Student: The target is the Tetracyclin repressor SlmA-like C-terminal domain-containing protein: MTTAAAELETEVRRLRIRIISLTTAQLDEAAPPAASRRAAIREALTEFSQVGSEARPVPELADQNLADQVVVLLEHGLRSARTLPEPDRENRIDTLTEAAVRLRRTLA

The starting binder is a nanobody: QVQLVESGGGMVQPGGSLRLSCAASGFTFDVSSLSWVRRAPGKGPEWVSTIRGRSGSTSYAESVEGRFTISRDNAKNTLYLQMNSLKPEDTALYYCAKVVFPRPNDKRTYWGQGTQVTVSS

Modelled complex:
């Protein structure tokens, strides 16, 4: 596993753990600049798809699916990056990592 | 907006040293991979060195390995390039660079205005 891939996998695990710990009330709480933690997660899912999945629409599923959607889109983005030569592969992975960290910090 | 501002260039004699700085803003600095790139007169860009995001792993072009050291200070959002044992062929405009993919098929490279390094006897 490359260093870039290892860093992204770490953030995927952190995001999964954080999101599954949130109650409905906590998802409703404001998370500036987003209107709520729920909104922040949904905005990030769109960004993950833009970077890693050619901006395919992200289905709006019930709250209990949010963590799985984060994992699926980030892992797909990682796999998709493997089709790129270096340094583009690494740079794509880093773009996903930066987006994941931004979300995690918004959810804190 | 991503902003990168290079400084610290100057004129030095062969064998001398310089430390370049790159002040960064508009992105999550401490997890970003950042690079130094240089452009010698009449030539295209040449990759010099990269420091990886959180891990801090570093890599160097063969032409500078052992002489240049990339580093960063996350508290100051500043990237550095320590250049030792400078040679005339190191004369170039030095840029710090950040590459992002904000959308599929939309690769963006952000650079500052550069800082000039001139090595002459």
């Amino acid at each position: 596993m490359t260093t870039a891939a290892a860093e992204l996998e770490t953030e995927v695990r952190r995001l999964r753990i954080r999101i599954i710990s949130l109650t409905t009330a906590q998802l409703d709480e404001a998370a500036p600049p987003a209107a709520s933690r729920r909104a922040a997660i949904r905005e990030a899912l769109t960004e993950f798809s833009q970077v890693g999945s050619e901006a395919r629409p992200v289905p709006e599923l019930a709250d209990q699916n949010l963590a799985d959607q984060v994992v699926v889109l980030l892992e797909h983005g990682l796999r998709s990056a493997r089709t790129l030569p270096e340094p583009d592969r690494e740079n794509r992975i880093d773009t996903l990592t930066e987006a994941a960290v931004r979300l995690r910090r918004t959810l804190a | 907006q991503v902003q990168l501002v290079e400084s610290g260039g100057g004129m030095v004699q062969p064998g001398g040293s310089l430390r370049l700085s790159c002040a960064a803003s508009g992105f999550t600095f401490d997890v970003s991979s950042l690079s130094w790139v240089r452009r010698a007169p009449g030539k295209g860009p040449e990759w010099v060195s990269t420091i990886r995001g959180r891990s801090g792993s570093t890599s160097y072009a063969e032409s500078v390995e052992g002489r240049f050291t990339i580093s960063r200070d996350n508290a100051k959002n500043t990237l550095y390039l320590q250049m030792n044992s400078l040679k005339p062929e190191d004369t170039a405009l030095y840029y710090c660079a950040k590459v992002v993919f904000p959308r599929p098929n939309d690769k963006r490279t952000y650079w500052g205005q550069g800082t000039q390094v001139t090595v002459s006897s």

Where do they meet?

Tutor: On a mostly helical surface rich in charged residues. With each chain numbered sequentially, not by an antibody scheme, CDR1 meets the target's D94, E98, V101 and R105, and CDR2 meets its E7, E11 and E90. CDR3 covers the target's stretch from D88 to T95 and reaches its loop residue E54. All structures and binding effects here are computed estimates, untested by experiment.

Student: In CDR3, P102 only grazes target Q50 and V51. How does P102N look for binding?

Tutor: Unremarkable, with predicted binding about unchanged. Asparagine grazes the same pair, so the starting design remains the current lead.

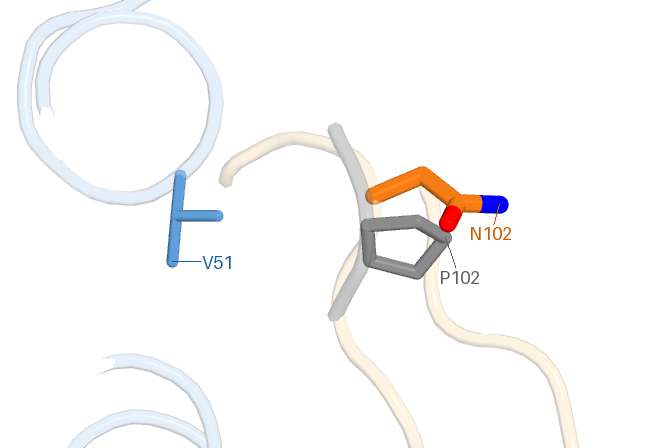
P102N beside target V51, with the old side chain gray, the new one orange and target residues blue. Each close-up shows one of several predicted models, with close polar atoms joined by dashes; the text goes by what most predictions agree on, which may be fewer bonds.

Student: S32 in CDR1 hydrogen-bonds to target E98. Weaker or stronger: the binder with S32M?

Tutor: Weaker, by prediction, and the mutant has no reliable placement on the target. Methionine lacks serine's hydroxyl and may be too long here.

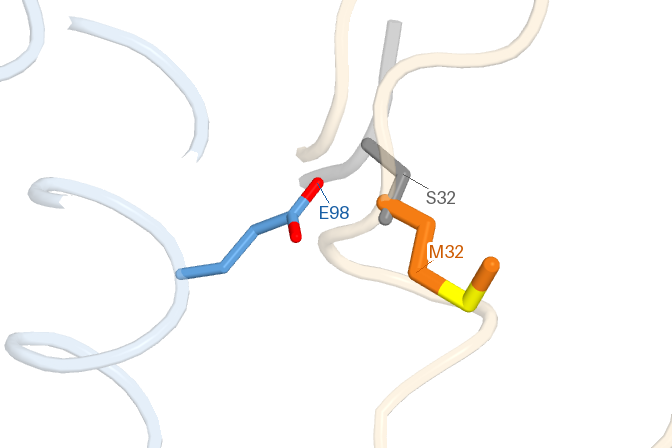
S32M beside target E98.

Student: V31 rests against target E98 and V101, while S57 has no steady contact. F101 lies against target D88, N91 and R92, with a backbone hydrogen bond to T95. Is the V31N, S57L, F101Y mutant worth pursuing?

Tutor: No, it is predicted to bind worse. Its position is uncertain, and the three substitutions cannot be judged separately.

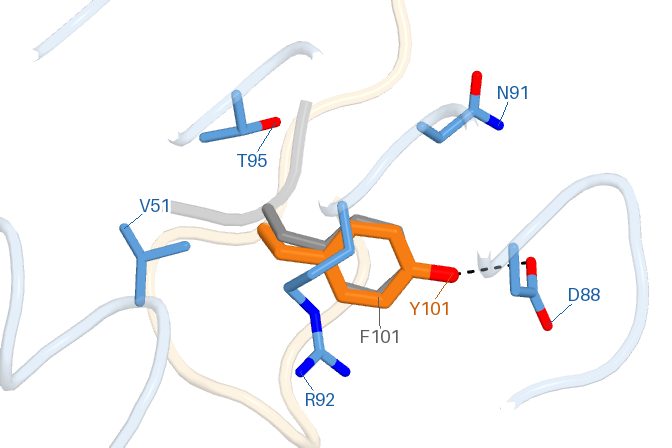
F101Y among target V51, D88, N91, R92 and T95.

Student: R54 in CDR2 touches target E7 and forms a salt bridge with E11, near the target's positive R14 and R104. R54N: keep or toss?

Tutor: Either, as modelled binding is about the same, and the current lead stays. Asparagine only brushes target E7, E11, T97 and V101. Relief from repulsion may offset the lost contacts.

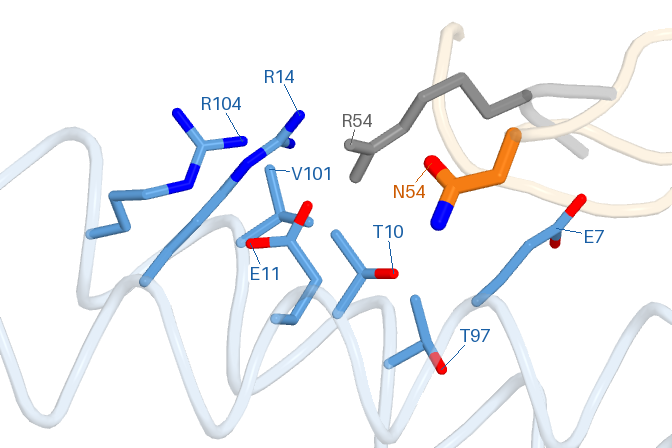
R54N near target E7, E11, R14 and R104.

Student: D30 forms a salt bridge with target R105. How would D30E, with V31N and F101M at those two packing positions, change the interaction?

Tutor: It is expected to weaken it. No dependable arrangement emerges, so disturbed packing is only a possibility, and no single substitution can be blamed.

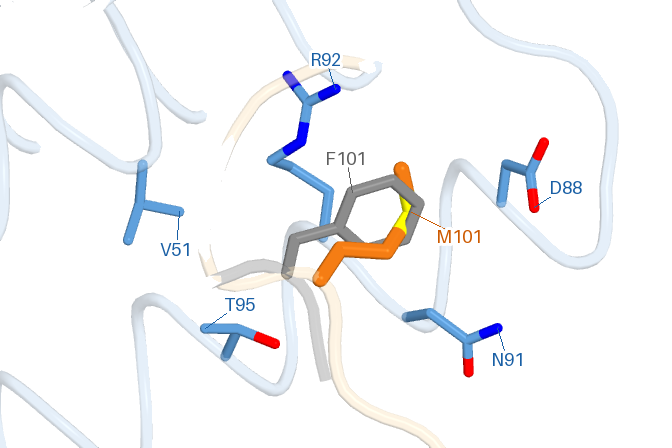
F101M among target V51, D88, N91, R92 and T95.

Student: R52 in CDR2 lies against target E90 in a salt bridge. Rate R52N: helps, hurts, or neutral?

Tutor: Hurts, in the prediction, and leaves the binder's placement unclear. Short, neutral asparagine probably cannot replace arginine's reach and charge on this acidic patch.

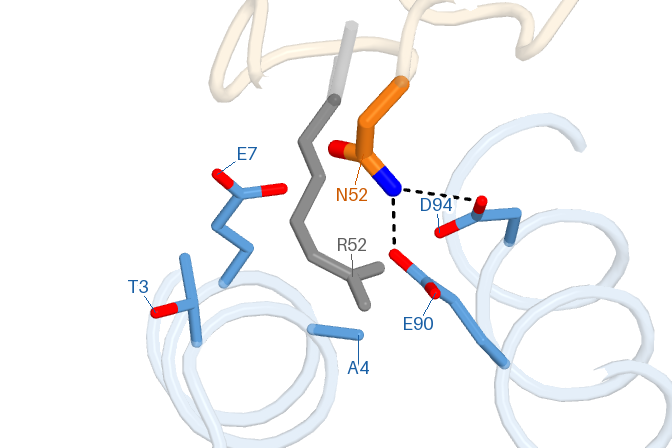
R52N near target E7, E90 and D94.

Student: Back to binder R54, paired with target E11. How does R54L look for binding?

Tutor: Promising: predicted binding improves, and this becomes the current lead. Leucine gives up the salt bridge but rests against target E7. Asparagine also removes the charge, without benefit, so leucine's advantage may be that it preserves packing while easing repulsion.

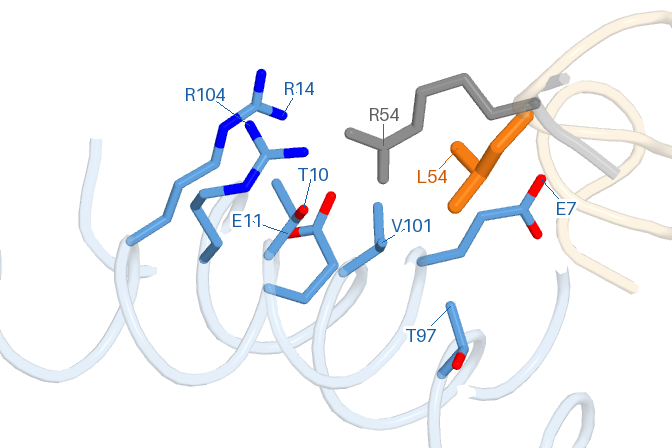
R54L near target E7, E11, R14 and R104.

Student: V31 sits against target E98 and V101. Weaker or stronger with V31H?

Tutor: Far weaker, as modelled, with no trustworthy placement. A larger, polar ring probably fits poorly where compact valine sits.

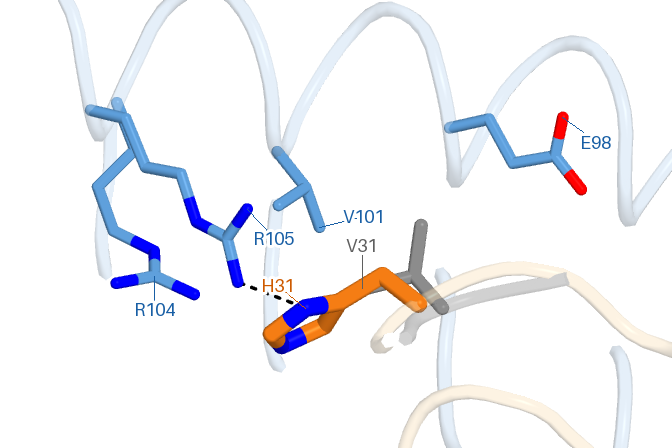
V31H beside target E98, V101, R104 and R105.

Student: In CDR3, V99 contacts target N91, R103 grazes target Q50 and V51, and P104 rests on target V51 and E54. Is V99I, R103Y, P104R worth pursuing?

Tutor: Not for binding, which is predicted to be about unchanged. Isoleucine still contacts N91. Tyrosine makes backbone hydrogen bonds with target Q50 and V51, touches G52, E54 and R92, and hydrogen-bonds to E54, which also pairs with the new arginine. These added contacts bring no clear gain, and the current lead stays.

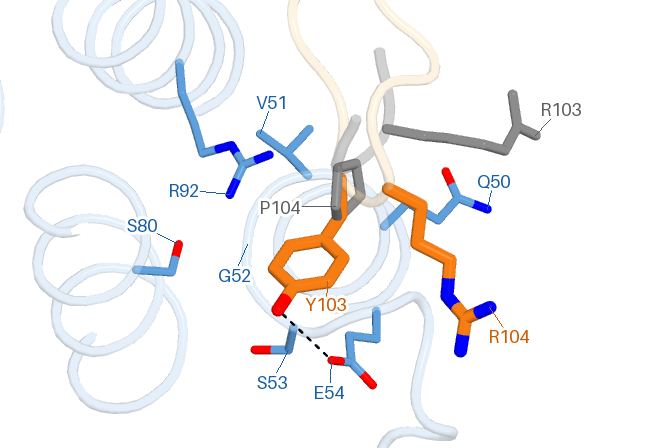
R103Y and P104R near target Q50, V51, G52, E54 and R92.

Student: R52 now touches target T3 and A4 and forms salt bridges with E7, E90 and D94. F101 and P104 hold their contacts. R52G, F101P, P104R: keep or toss?

Tutor: Toss; computed binding worsens sharply, and no reliable complex emerges. Losing the arginine's charge and the aromatic ring could both matter, though their effects are not separated.

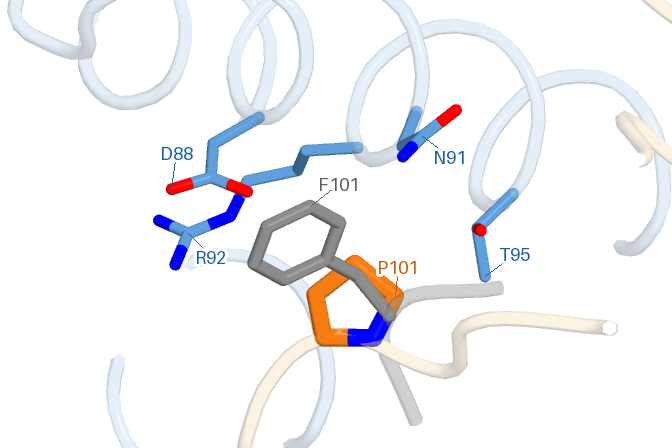
F101P among target D88, N91, R92 and T95.

Student: L54 touches target E7, V99 touches target N91, and K107 forms a salt bridge with target D88. How would L54S, V99I and K107E change the interaction?

Tutor: They would greatly weaken it, by prediction, leaving the placement uncertain. Glutamate facing acidic D88 is a plausible cause, but the other substitutions may contribute.

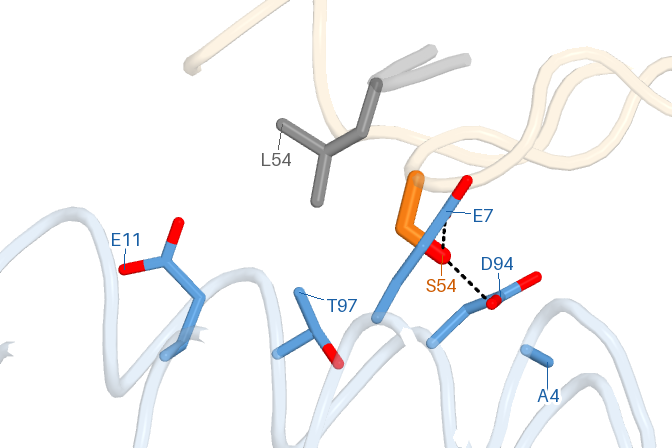
L54S near target A4, E7, E11, D94 and T97.

Student: S33 in CDR1 hydrogen-bonds to target D94, P102 grazes target Q50 and V51, and P104 rests on target V51 and E54. Rate S33R, P102L, P104A.

Tutor: Helps predicted binding, so this mutant becomes the current lead. R33 touches target E90 and N91 and forms salt bridges with E90 and D94. L102 still only grazes its neighbors, while A104 touches target E54 and makes backbone hydrogen bonds to Q50 and R92. Arginine seems well suited to the acidic patch, but the gain belongs to the trio.

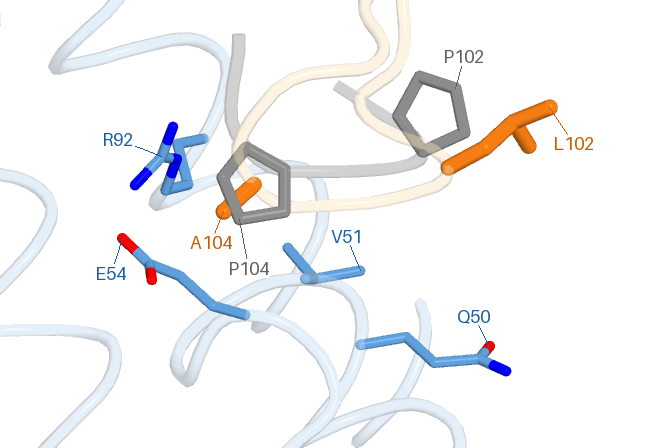
P104A and P102L near target Q50, V51, E54 and R92.

Student: S55 in CDR2 hydrogen-bonds to target E7, R103 brushes target Q50, V51 and A55, and A104 has those backbone bonds. How does S55F, R103S, A104P look?

Tutor: Promising: modelled binding improves, and all three join the current lead. Yet F55 merely brushes target E7, S103 brushes target Q50, and P104 retains only the packing against target E54. Binder L54 also loses its contact with E7. The contacts do not explain this gain.

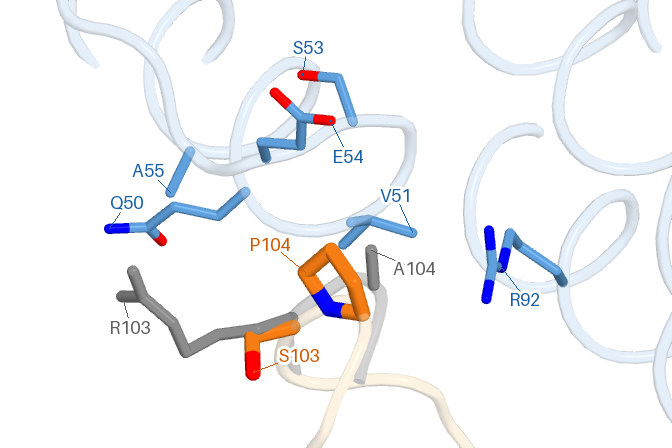
A104P and R103S near target Q50, V51, E54 and R92.

Student: Here R52 touches target A4 and pairs with E7 and D94. Weaker or stronger with R52F?

Tutor: Far weaker, in the prediction. Phenylalanine lies against target T3 and A4 but forms no salt bridges, and R33 loses its packing against target N91. Binder L54, S57 and F101 gain contacts with target E7, T2 and T95, respectively, apparently too little to replace the charge pairing.

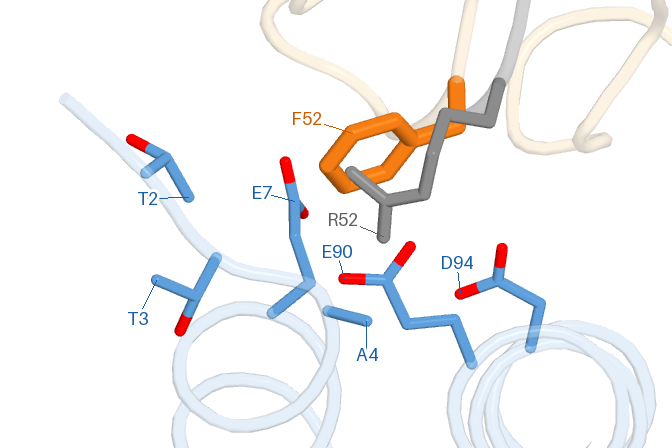
R52F near target T3, A4, E7, E90 and D94.

Student: Starting from those same arginine contacts, is R52N worth pursuing in the current lead?

Tutor: No, it is again predicted to bind worse. Asparagine only skims target E7 and E90, and R33 loses its salt bridge with target D94, although L54 regains contact with target E7. This again suggests that position 52 needs a long, positive side chain.

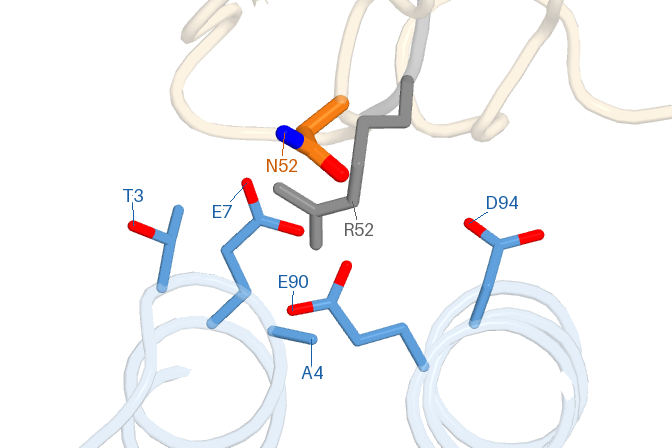
R52N near target T3, A4, E7, E90 and D94.

Student: D106 in CDR3 has no steady target contact. D106T: keep or toss?

Tutor: Keep; predicted binding improves, making this the current lead. Threonine has no steady contact either, but F101 now also reaches target L84. The effect may be indirect, through loop shape or less negative charge near an acidic surface.

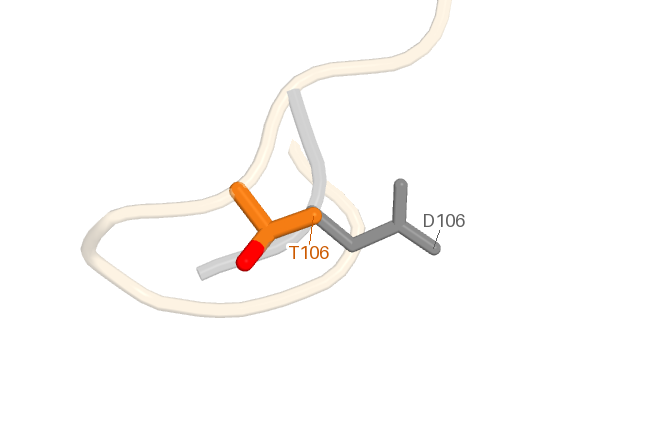
D106T, with no target residue close enough to be drawn.

Student: Which design comes out best overall?

Tutor: That last mutant, carrying S33R, R54L, S55F, P102L, R103S and D106T, with proline restored at 104. It is predicted to bind far better than the start, with a confidently modelled interface. Its sequence is: QVQLVESGGGMVQPGGSLRLSCAASGFTFDVSRLSWVRRAPGKGPEWVSTIRGLFGSTSYAESVEGRFTISRDNAKNTLYLQMNSLKPEDTALYYCAKVVFLSPNTKRTYWGQGTQVTVSS

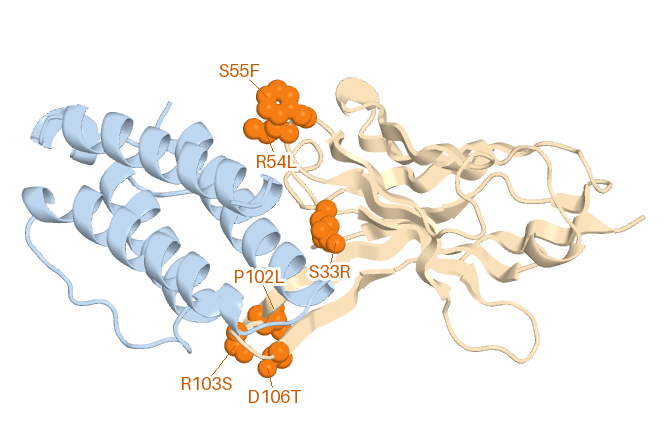
The final complex, with the target pale blue, the binder pale orange and side chains that differ from the start as orange spheres.

Student: So what does this target want from a binder?

Tutor: The predictions favor long, positive side chains facing its acidic residues: R52 and R33 at the patch formed by target E7, E90 and D94, K98 at target E98, and K107 at target D88. R52 has the clearest support, since every mutant replacing it fares worse. In CDR1, they favor compact V31 and small, hydrogen-bonding S32 at target E98, while acidic D30 pairs with target R105.

In CDR3, the favored design packs V99 against target N91, aromatic F101 along the helix from L84 to T95, and P104 against target V51 through E54. At binder position 54, near the target's arginines, leucine is favored over arginine or asparagine, and at 106, threonine over aspartate.

The predictions argue against bulk at binder positions 31 and 32 and against removing the charge at 52. Replacing F101 or reversing K107's charge also looks risky, though that evidence comes only from combined substitutions.